The target was an FHA domain-containing protein from an Acidobacteriota bacterium.

Target sequence: MWLLKVKVGLISDITTTTPVTFRVMTGVMKTIGRAPTADFTLDCTLVSRLHCRLISTNDRLEVEDLDSTNGTFVNGQQVKRKVLTSGDTLLIGQIELTVSEESAS

Starting nanobody, numbered sequentially along the chain: EVQLVESGGGLVQAGGSLRLSCAASGFTFPIYASGWYRQAPGKQRVVVASIFSSGTTKYPDSVKGRFTISRDNAKNTVYLQMNSLKPEDTAVYYCAKGTVGWNRVGYHWGQGTQVTVSS

Predicted structure:
Amino acid sequence: MWLLKVKVGLISDITTTTPVTFRVMTGVMKTIGRAPTADFTLDCTLVSRLHCRLISTNDRLEVEDLDSTNGTFVNGQQVKRKVLTSGDTLLIGQIELTVSEESAS
Amino acid sequence: EVQLVESGGGLVQAGGSLRLSCAASGFTFPIYASGWYRQAPGKQRVVVASIFSSGTTKYPDSVKGRFTISRDNAKNTVYLQMNSLKPEDTAVYYCAKGTVGWNRVGYHWGQGTQVTVSS
């Protein structure tokens, strides 16, 4: 299972002490975007309505940019498609998310 | 489309008071928190007041006791009462509003309103 946590910053100044976390189960595809129909909604300036998607297979997570206006960035580099690893930073518009893999116990 | 419109800024003498307003429209999700931020020339934008849906408020020490955030939910409006103003309070003041829910987060800024405090 993969976790994407919204990084502490301007959003956390307004949100609670608990950061927003998006959870991605193995074998699913999840969209990220400003649109309410996205699986993970980032209703923020500079985020496209359908901005990117996460594709989870057995032990692998990928991000794919969906022709977003401002691009999808992994560790500071713009990507079209990239395998994510634990500790990676994902930037979507002005929103940073940290990626971690959570092992089943 | 989400819009935040600040008003009530202006020129005021030190020791004076101002009340800022921020009217919101176009939100499709419940607003979880509202805040006021300010940015002085050449400085970064910093928070000066926050109010959460619970009614809880927060202030940095630099304005605590002088600034009061409040809201009118019927008008979708949040206010900042600023008393005992000092020249160092001179800045552009921005309203911001956030939404939080299961698998969603939102964050929006207004255009800002200028506050100038003269001695």
């Amino acid at each position: 299972m993969w976790l994407l946590k919204v990084k502490v910053g301007l959003i956390s100044d307004i949100t609670t002490t608990t950061p927003v976390t998006f959870r991605v189960m193995t074998g699913v595809m999840k969209t990220i975007g400003r649109a309410p129909t996205a699986d993970f909604t980032l209703d923020c300036t500079l985020v496209s309505r359908l901005h990117c998607r996460l594709i989870s297979t057995n032990d692998r997570l990928e991000v794919e940019d969906l022709d977003s206006t401002n691009g999808t960035f992994v560790n500071g580099q713009q990507v079209k498609r990239k395998v994510l690893t634990s500790g990676d930073t994902l930037l979507i518009g002005q929103i940073e998310l940290t990626v971690s893999e959570e092992s089943a116990s | 489309e989400v819009q935040l419109v600040e008003s009530g800024g202006g020129l005021v003498q030190a020791g004076g008071s101002l009340r800022l307003s921020c009217a919101a429209s176009g939100f499709t999700f419940p607003i979880y928190a509202s805040g006021w931020y300010r940015q002085a020339p050449g400085k970064q934008r910093v928070v000066v007041a926050s109010i959460f849906s619970s009614g809880t408020t927060k202030y940095p020490d630099s304005v605590k006791g002088r600034f009061t955030i409040s809201r009118d939910n019927a008008k979708n409006t949040v206010y900042l009462q600023m008393n005992s103003l000092k020249p160092e309070d001179t800045a552009v003041y921005y309203c911001a509003k956030g939404t939080v829910g299961w698998n969603r987060v939102g964050y929006h800024w207004g255009q800002g309103t200028q506050v100038t405090v003269s001695s």

All structures and outcomes were computed, and none was checked by experiment.

## Variant 1: N103->V/Y107->D

The double substitution N103->V/Y107->D scored far below the starting design, which served as the reference until outperformed. In the binder's CDR3, N103 had rested against target F40, and Y107 against target L10, I11 and I14. No reliable complex was predicted. A charge among those aliphatic residues was plausibly costly, but the two effects could not be separated.

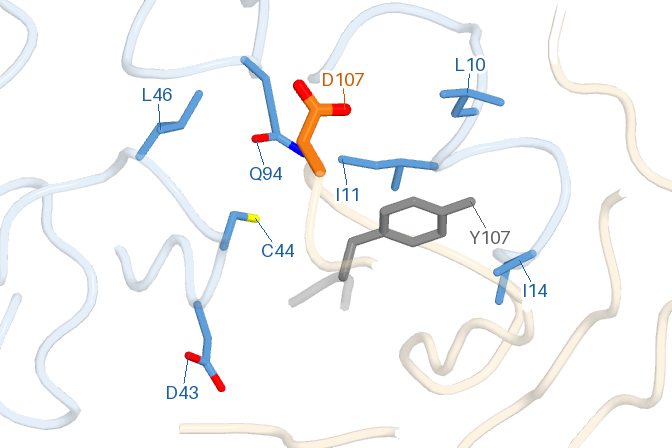
Y107->D overlaid on the reference pose, with the old side chain gray, the new one orange and target residues, including L10, I11 and I14, blue. Throughout, dashed lines are the polar contacts of just the one model drawn; only those that persist from model to model count as bonds in the text.

## Variant 2: H108->K

H108->K underperformed the reference in silico. This CDR3 histidine had lain against target D43, hydrogen bonding to both its side chain and its backbone. Although lysine can pair with aspartate, the variant could not be placed with confidence, suggesting that positive charge did not replace the ring's geometry.

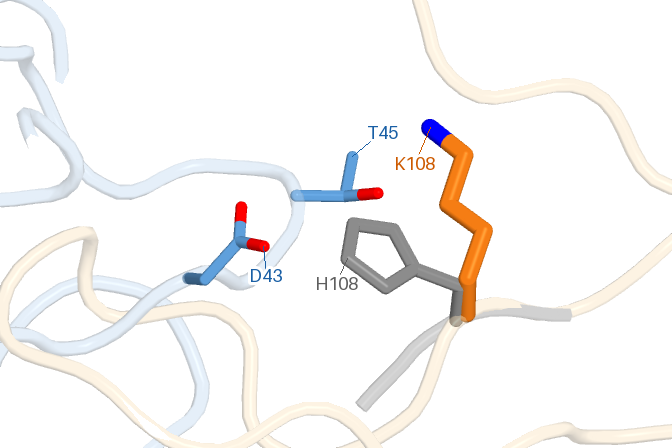
H108->K overlaid on the reference pose, beside target D43 and T45.

## Variant 3: G106->K

The CDR3 substitution G106->K was expected to reduce affinity. Glycine had only grazed target D43 and C44, and with lysine the binding mode became uncertain. Both neighbouring binder residues formed backbone hydrogen bonds with target D43, so a long side chain may have disturbed that pairing.

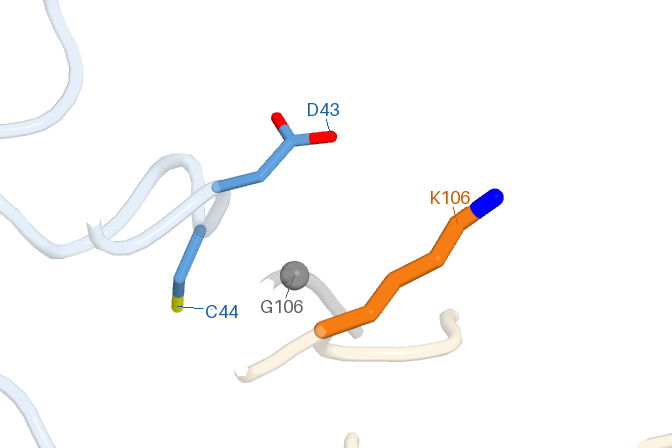
G106->K with target D43 and C44.

## Variant 4: N103->R

With N103->R, the design scored below the reference. Asparagine had contacted target F40 while its backbone hydrogen bonded to that of target T41. Arginine yielded no dependable model, perhaps because its long, charged side chain was poorly accommodated beside this strand.

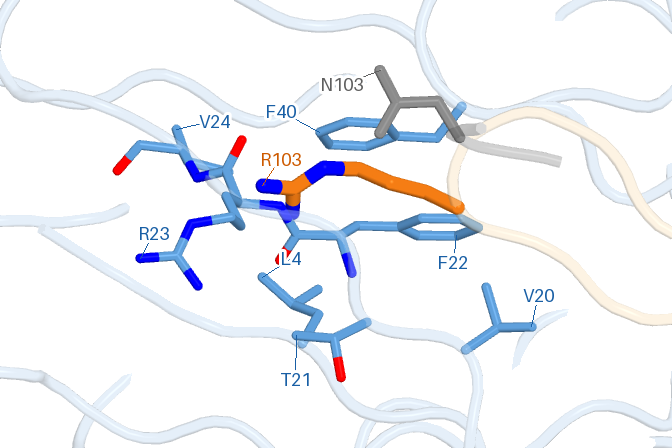
N103->R superimposed on the reference pose, near target F22, R23 and F40.

## Variant 5: Y107->R

Y107->R underperformed in silico. Tyrosine had combined a backbone hydrogen bond to target D43 with nonpolar contacts to target L10, I11 and I14. Those side chains offered nothing to compensate a charge, which may explain why no convincing pose emerged with arginine.

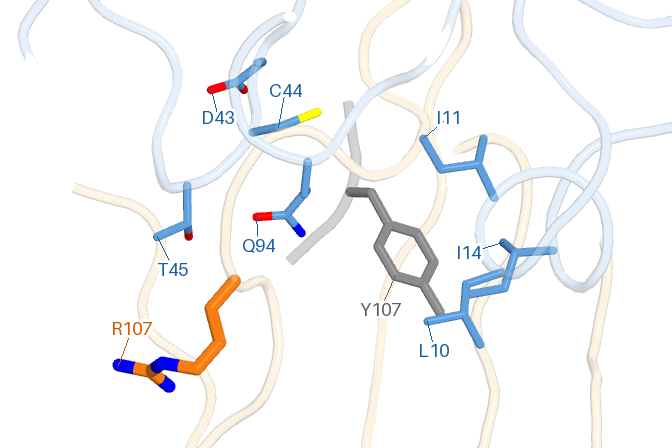
Y107->R overlaid on the reference pose, among target L10, I11, I14 and D43.

## Variant 6: R104->F

A large reduction in affinity was predicted for R104->F. The CDR3 arginine had leaned on target T41, whereas the phenylalanine variant had no reliable placement. An aromatic ring may have suited this polar site poorly, but that one contact did not explain the size of the loss.

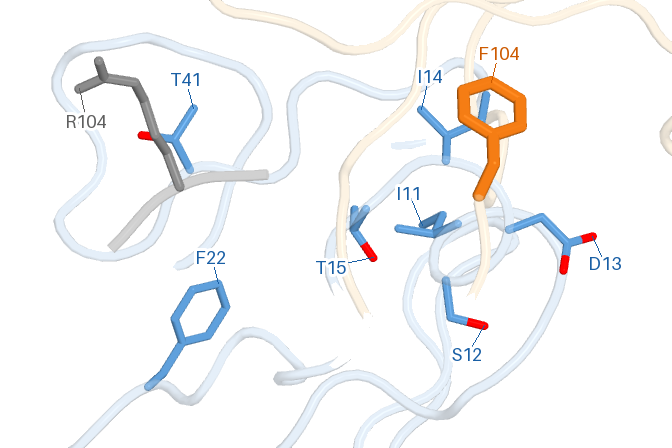
R104->F superimposed on the reference pose, with target D13, I14, F22 and T41.

## Variant 7: G98->L

G98->L scored above the starting design and became the reference. In CDR3, glycine had scarcely reached target I14, while leucine packed against target V8, probably supplying useful hydrophobic burial. The binder also shifted: its Y32 and V100 gained contact with target P19, and its F52 left target I14.

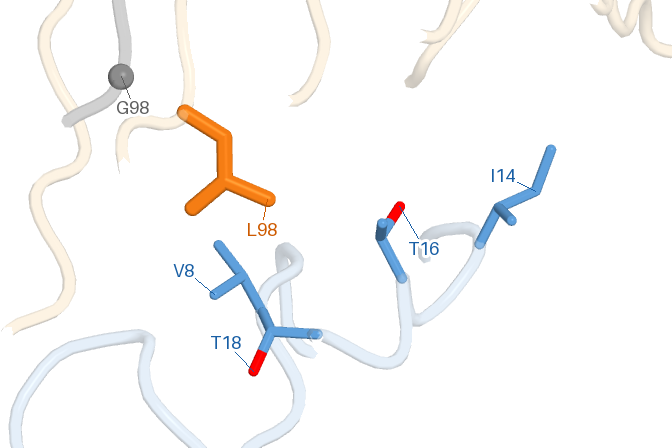
G98->L with target V8, I14, T16 and T18.

## Variant 8: N103->Y

N103->Y underperformed the new reference in silico. Tyrosine preserved both the contact with target F40 and the backbone bond to target T41, but binder V100 lost target P19. The larger ring may therefore have displaced a nearby part of the loop without adding an interaction.

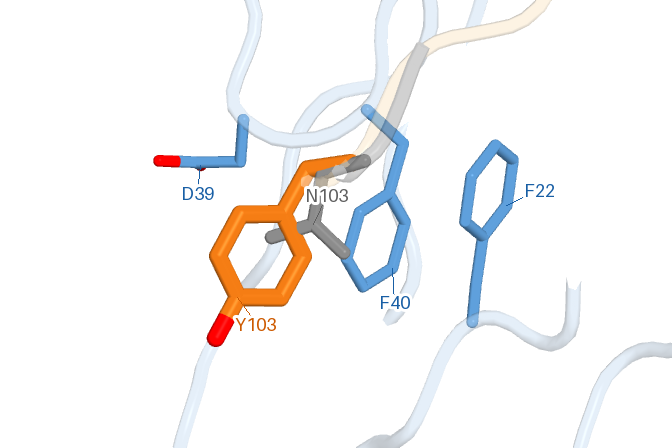
N103->Y with target F22, D39 and F40.

## Variant 9: V100->T

V100->T was expected to enhance affinity and was carried forward. Threonine, similar to valine in shape but bearing a hydroxyl, kept this CDR3 position against target P19 and V20. Further along the loop, binder R104 gained packing and a salt bridge with target D43, so the benefit may have been indirect.

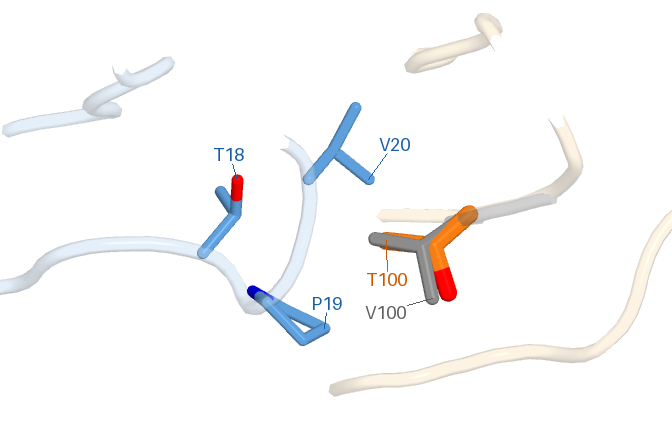
V100->T with target T18, P19 and V20.

## Variant 10: A33->H/Y107->L

Together, A33->H/Y107->L outperformed the reference in silico, and both were retained. In CDR1, alanine had only brushed target I11, whereas histidine rested on target T16. Leucine kept the backbone bond to target D43 but exchanged tyrosine's partners, target V8, L10 and I11, for C44, Q94 and I95, a partly nonpolar patch plausibly suited to an aliphatic side chain. Binder Y32 also gained target T18, while binder H108 loosened from target D43. Neither substitution could be credited alone.

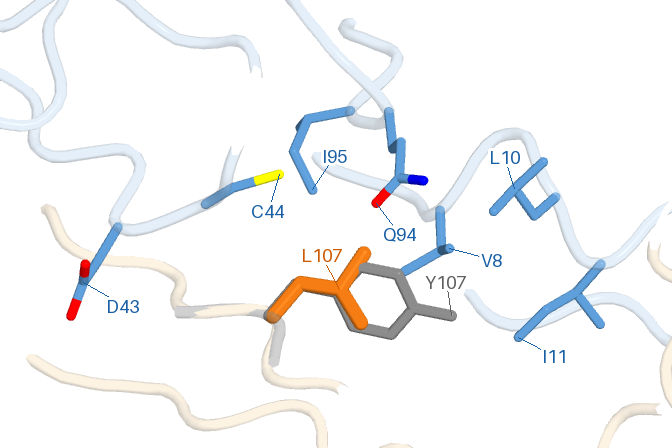
Y107->L with target V8, L10, I11, D43, C44, Q94 and I95.

## Variant 11: N103->E

N103->E scored below the updated reference. Glutamate maintained asparagine's interactions with target F40 and T41, but binder H33 lost target T16. Repulsion from nearby target D39 was a possible contributor, although charge could not account for the other losses at this position.

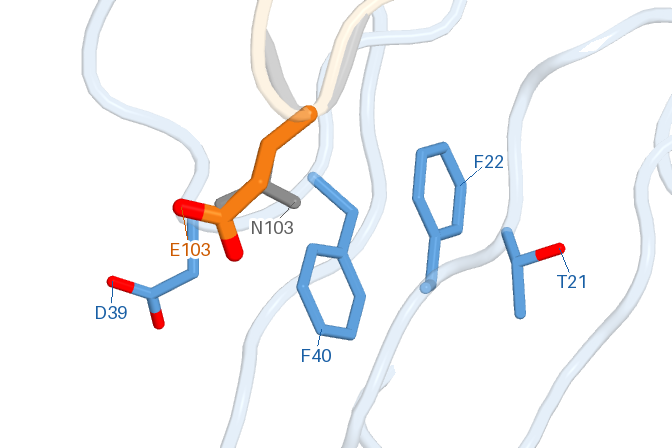
N103->E with target T21, F22, D39 and F40.

## Variant 12: V105->H

V105->H was expected to reduce affinity sharply. This CDR3 valine had packed against target V6 and V20 while forming backbone hydrogen bonds with target T41 and D43. No trustworthy complex was obtained with histidine, whose larger, polar ring probably fitted the hydrophobic site poorly and may have disrupted the backbone pairing.

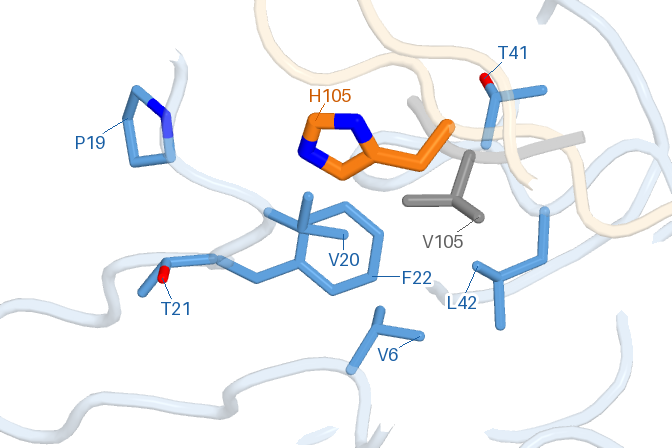
V105->H with target V6, V20, T41 and L42.

## Variant 13: L98->V

L98->V scored about level with the reference, and leucine was kept. The shorter valine retained target V8 but no longer reached target T18. New contacts, from binder Y32 to target T16 and from binder L107 to target V8, may have offset that loss.

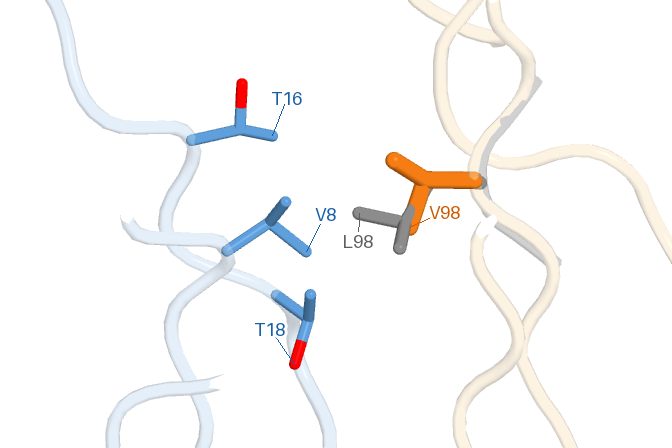
L98->V with target V8, T16 and T18.

## Variant 14: N103->S

In silico, N103->S underperformed by a wide margin. Serine kept the backbone bond to target T41 but gave up the packing against target F40. As the pose moved, binder Y32 lost target T18 and P19, and binder H33 lost target T16. Asparagine thus appeared to help set an orientation on which CDR1 depended.

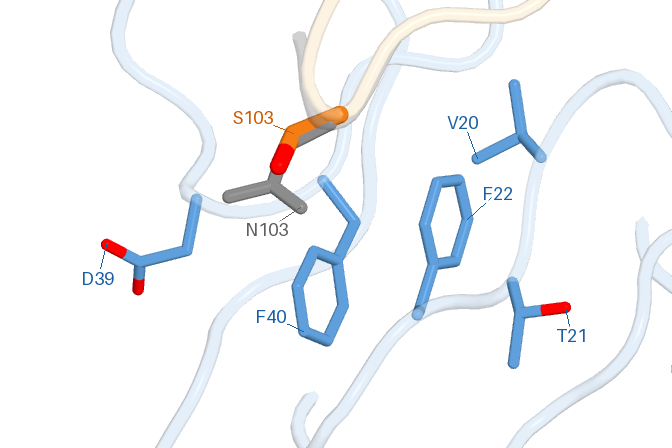
N103->S with target F22, D39 and F40.

## Variant 15: L98->I/H108->A

The pair L98->I/H108->A scored far below the reference. Isoleucine held target V8 but not T18, alanine lacked histidine's marginal contact with target D43, and binder H33 separated from target T16. These modest changes did not readily explain so large a drop, and neither substitution was tested alone.

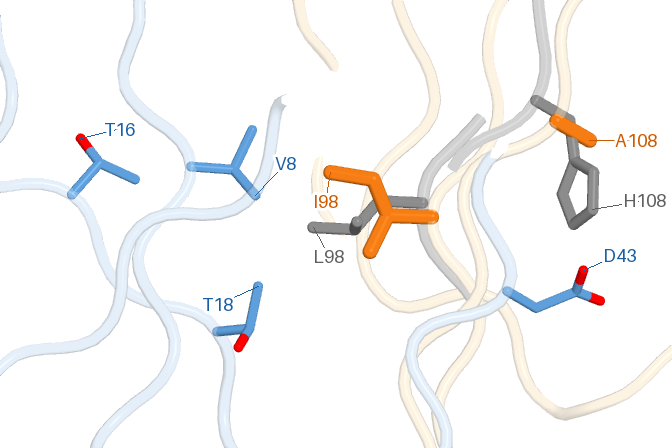
L98->I/H108->A with target V8, T16, T18 and D43.

## Variant 16: L98->W

Predicted affinity was greatly reduced by L98->W. Tryptophan lay against target I11 and T15 instead of V8 and T18, and the binder repositioned. Binder Y32 gained a hydrogen bond to target D43, binder Y37 one to the backbone of target L10, and binder F52 met target T15. However, CDR1 lost its packing against target T16, T18 and P19. The indole was probably too bulky for leucine's site.

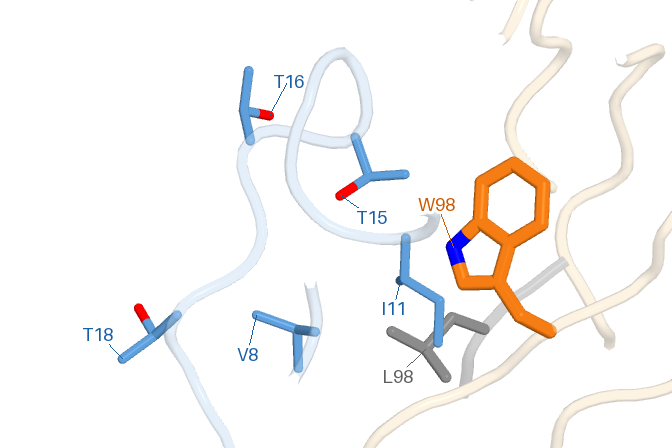
L98->W with target V8, I11, T15 and T18.

## Variant 17: Y32->R

Y32->R scored below the reference. The CDR1 tyrosine had covered target T18 and P19; arginine instead contacted target T17 and T18, hydrogen bonding to the former and to the latter's backbone. Binder H33 and L98 traded target T16 and T18, respectively, for I11, and binder T100 lost target P19. The added hydrogen bonds apparently did not make up for a ring lying against proline.

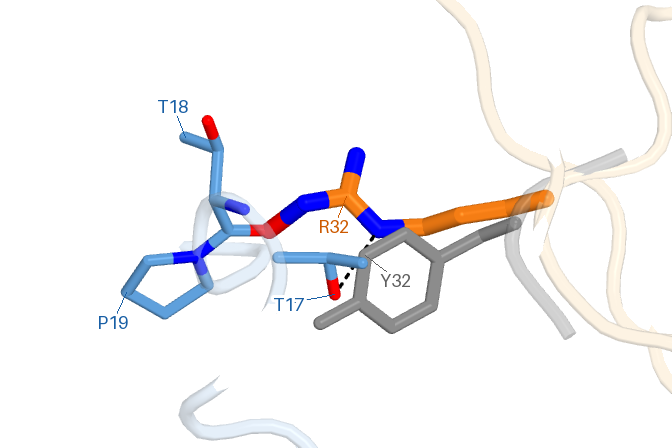
Y32->R with target T17, T18 and P19.

## Variant 18: Y59->T/N103->L

Y59->T/N103->L markedly underperformed in silico. In CDR2, threonine lost tyrosine's faint contact with target I14, while in CDR3 leucine preserved the interactions with target F40 and T41. The pose nevertheless changed, separating binder H33, V47 and T100 from target T16, I14 and P19, respectively. Either substitution could have been responsible.

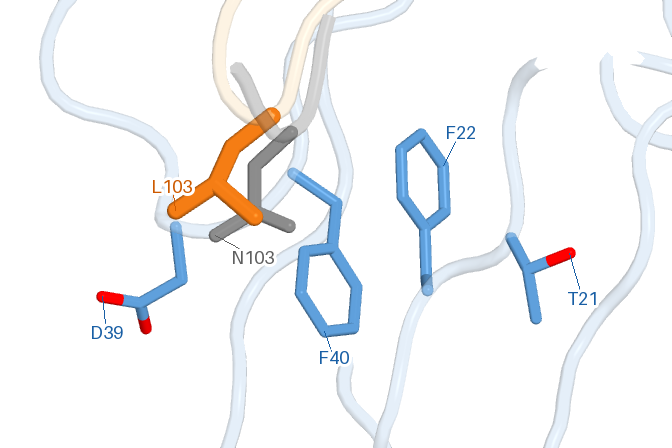
N103->L with target T21, F22, D39 and F40.

## Variant 19: H33->Y

H33->Y was expected to reduce affinity substantially. Histidine had sat against target T16, and with tyrosine no well-defined complex was predicted. The longer aromatic side chain may have exceeded the space beside this target loop.

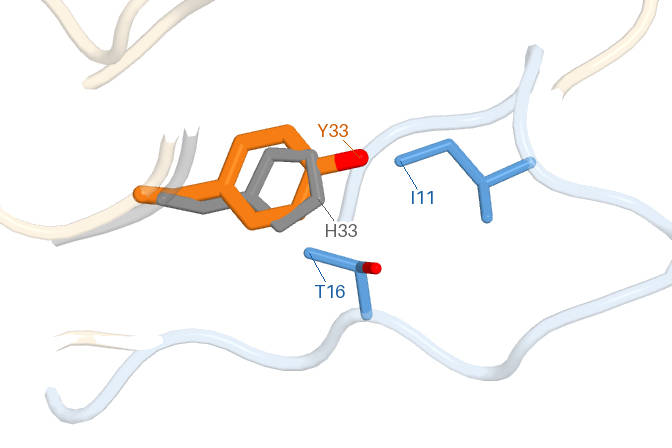
H33->Y overlaid on the reference pose, beside target I11 and T16.

## The resulting design

The best design was variant 10, which carried A33->H/G98->L/V100->T/Y107->L and scored far above the start, with a confidently predicted interface.

Final sequence: EVQLVESGGGLVQAGGSLRLSCAASGFTFPIYHSGWYRQAPGKQRVVVASIFSSGTTKYPDSVKGRFTISRDNAKNTVYLQMNSLKPEDTAVYYCAKLTTGWNRVGLHWGQGTQVTVSS

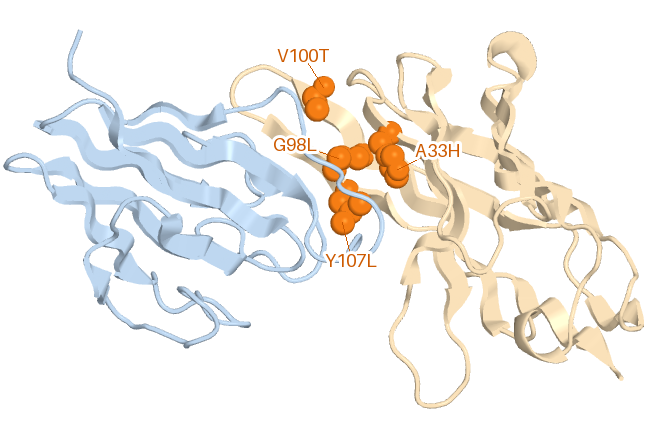
The whole final complex, with the target pale blue, the binder pale orange and side chains differing from the start as orange spheres.

The predictions favored a CDR3 whose backbone paired with target T41 and D43 through binder positions 103, 105 and 107. Along it, they preferred asparagine at 103 against target F40, arginine at 104 for a salt bridge with target D43, and valine at 105 against target V6 and V20. Binder position 98 suited leucine or valine against target V8, and position 100 threonine beside target P19 and V20. Binder Y32 supplied a ring against target T18 and P19, while binder H33 and L107, favored as a pair, met target T16 and the C44, Q94 and I95 patch, respectively.

The predictions disfavored every replacement tried for binder N103, bulkier rings at binder positions 33, 98 and 105, phenylalanine at 104, and long basic side chains at 32, 106, 107 and 108. Overall, they favored moderately sized side chains that preserved both the CDR3 backbone pairing and the CDR1 contacts with the target's T16 to P19 loop.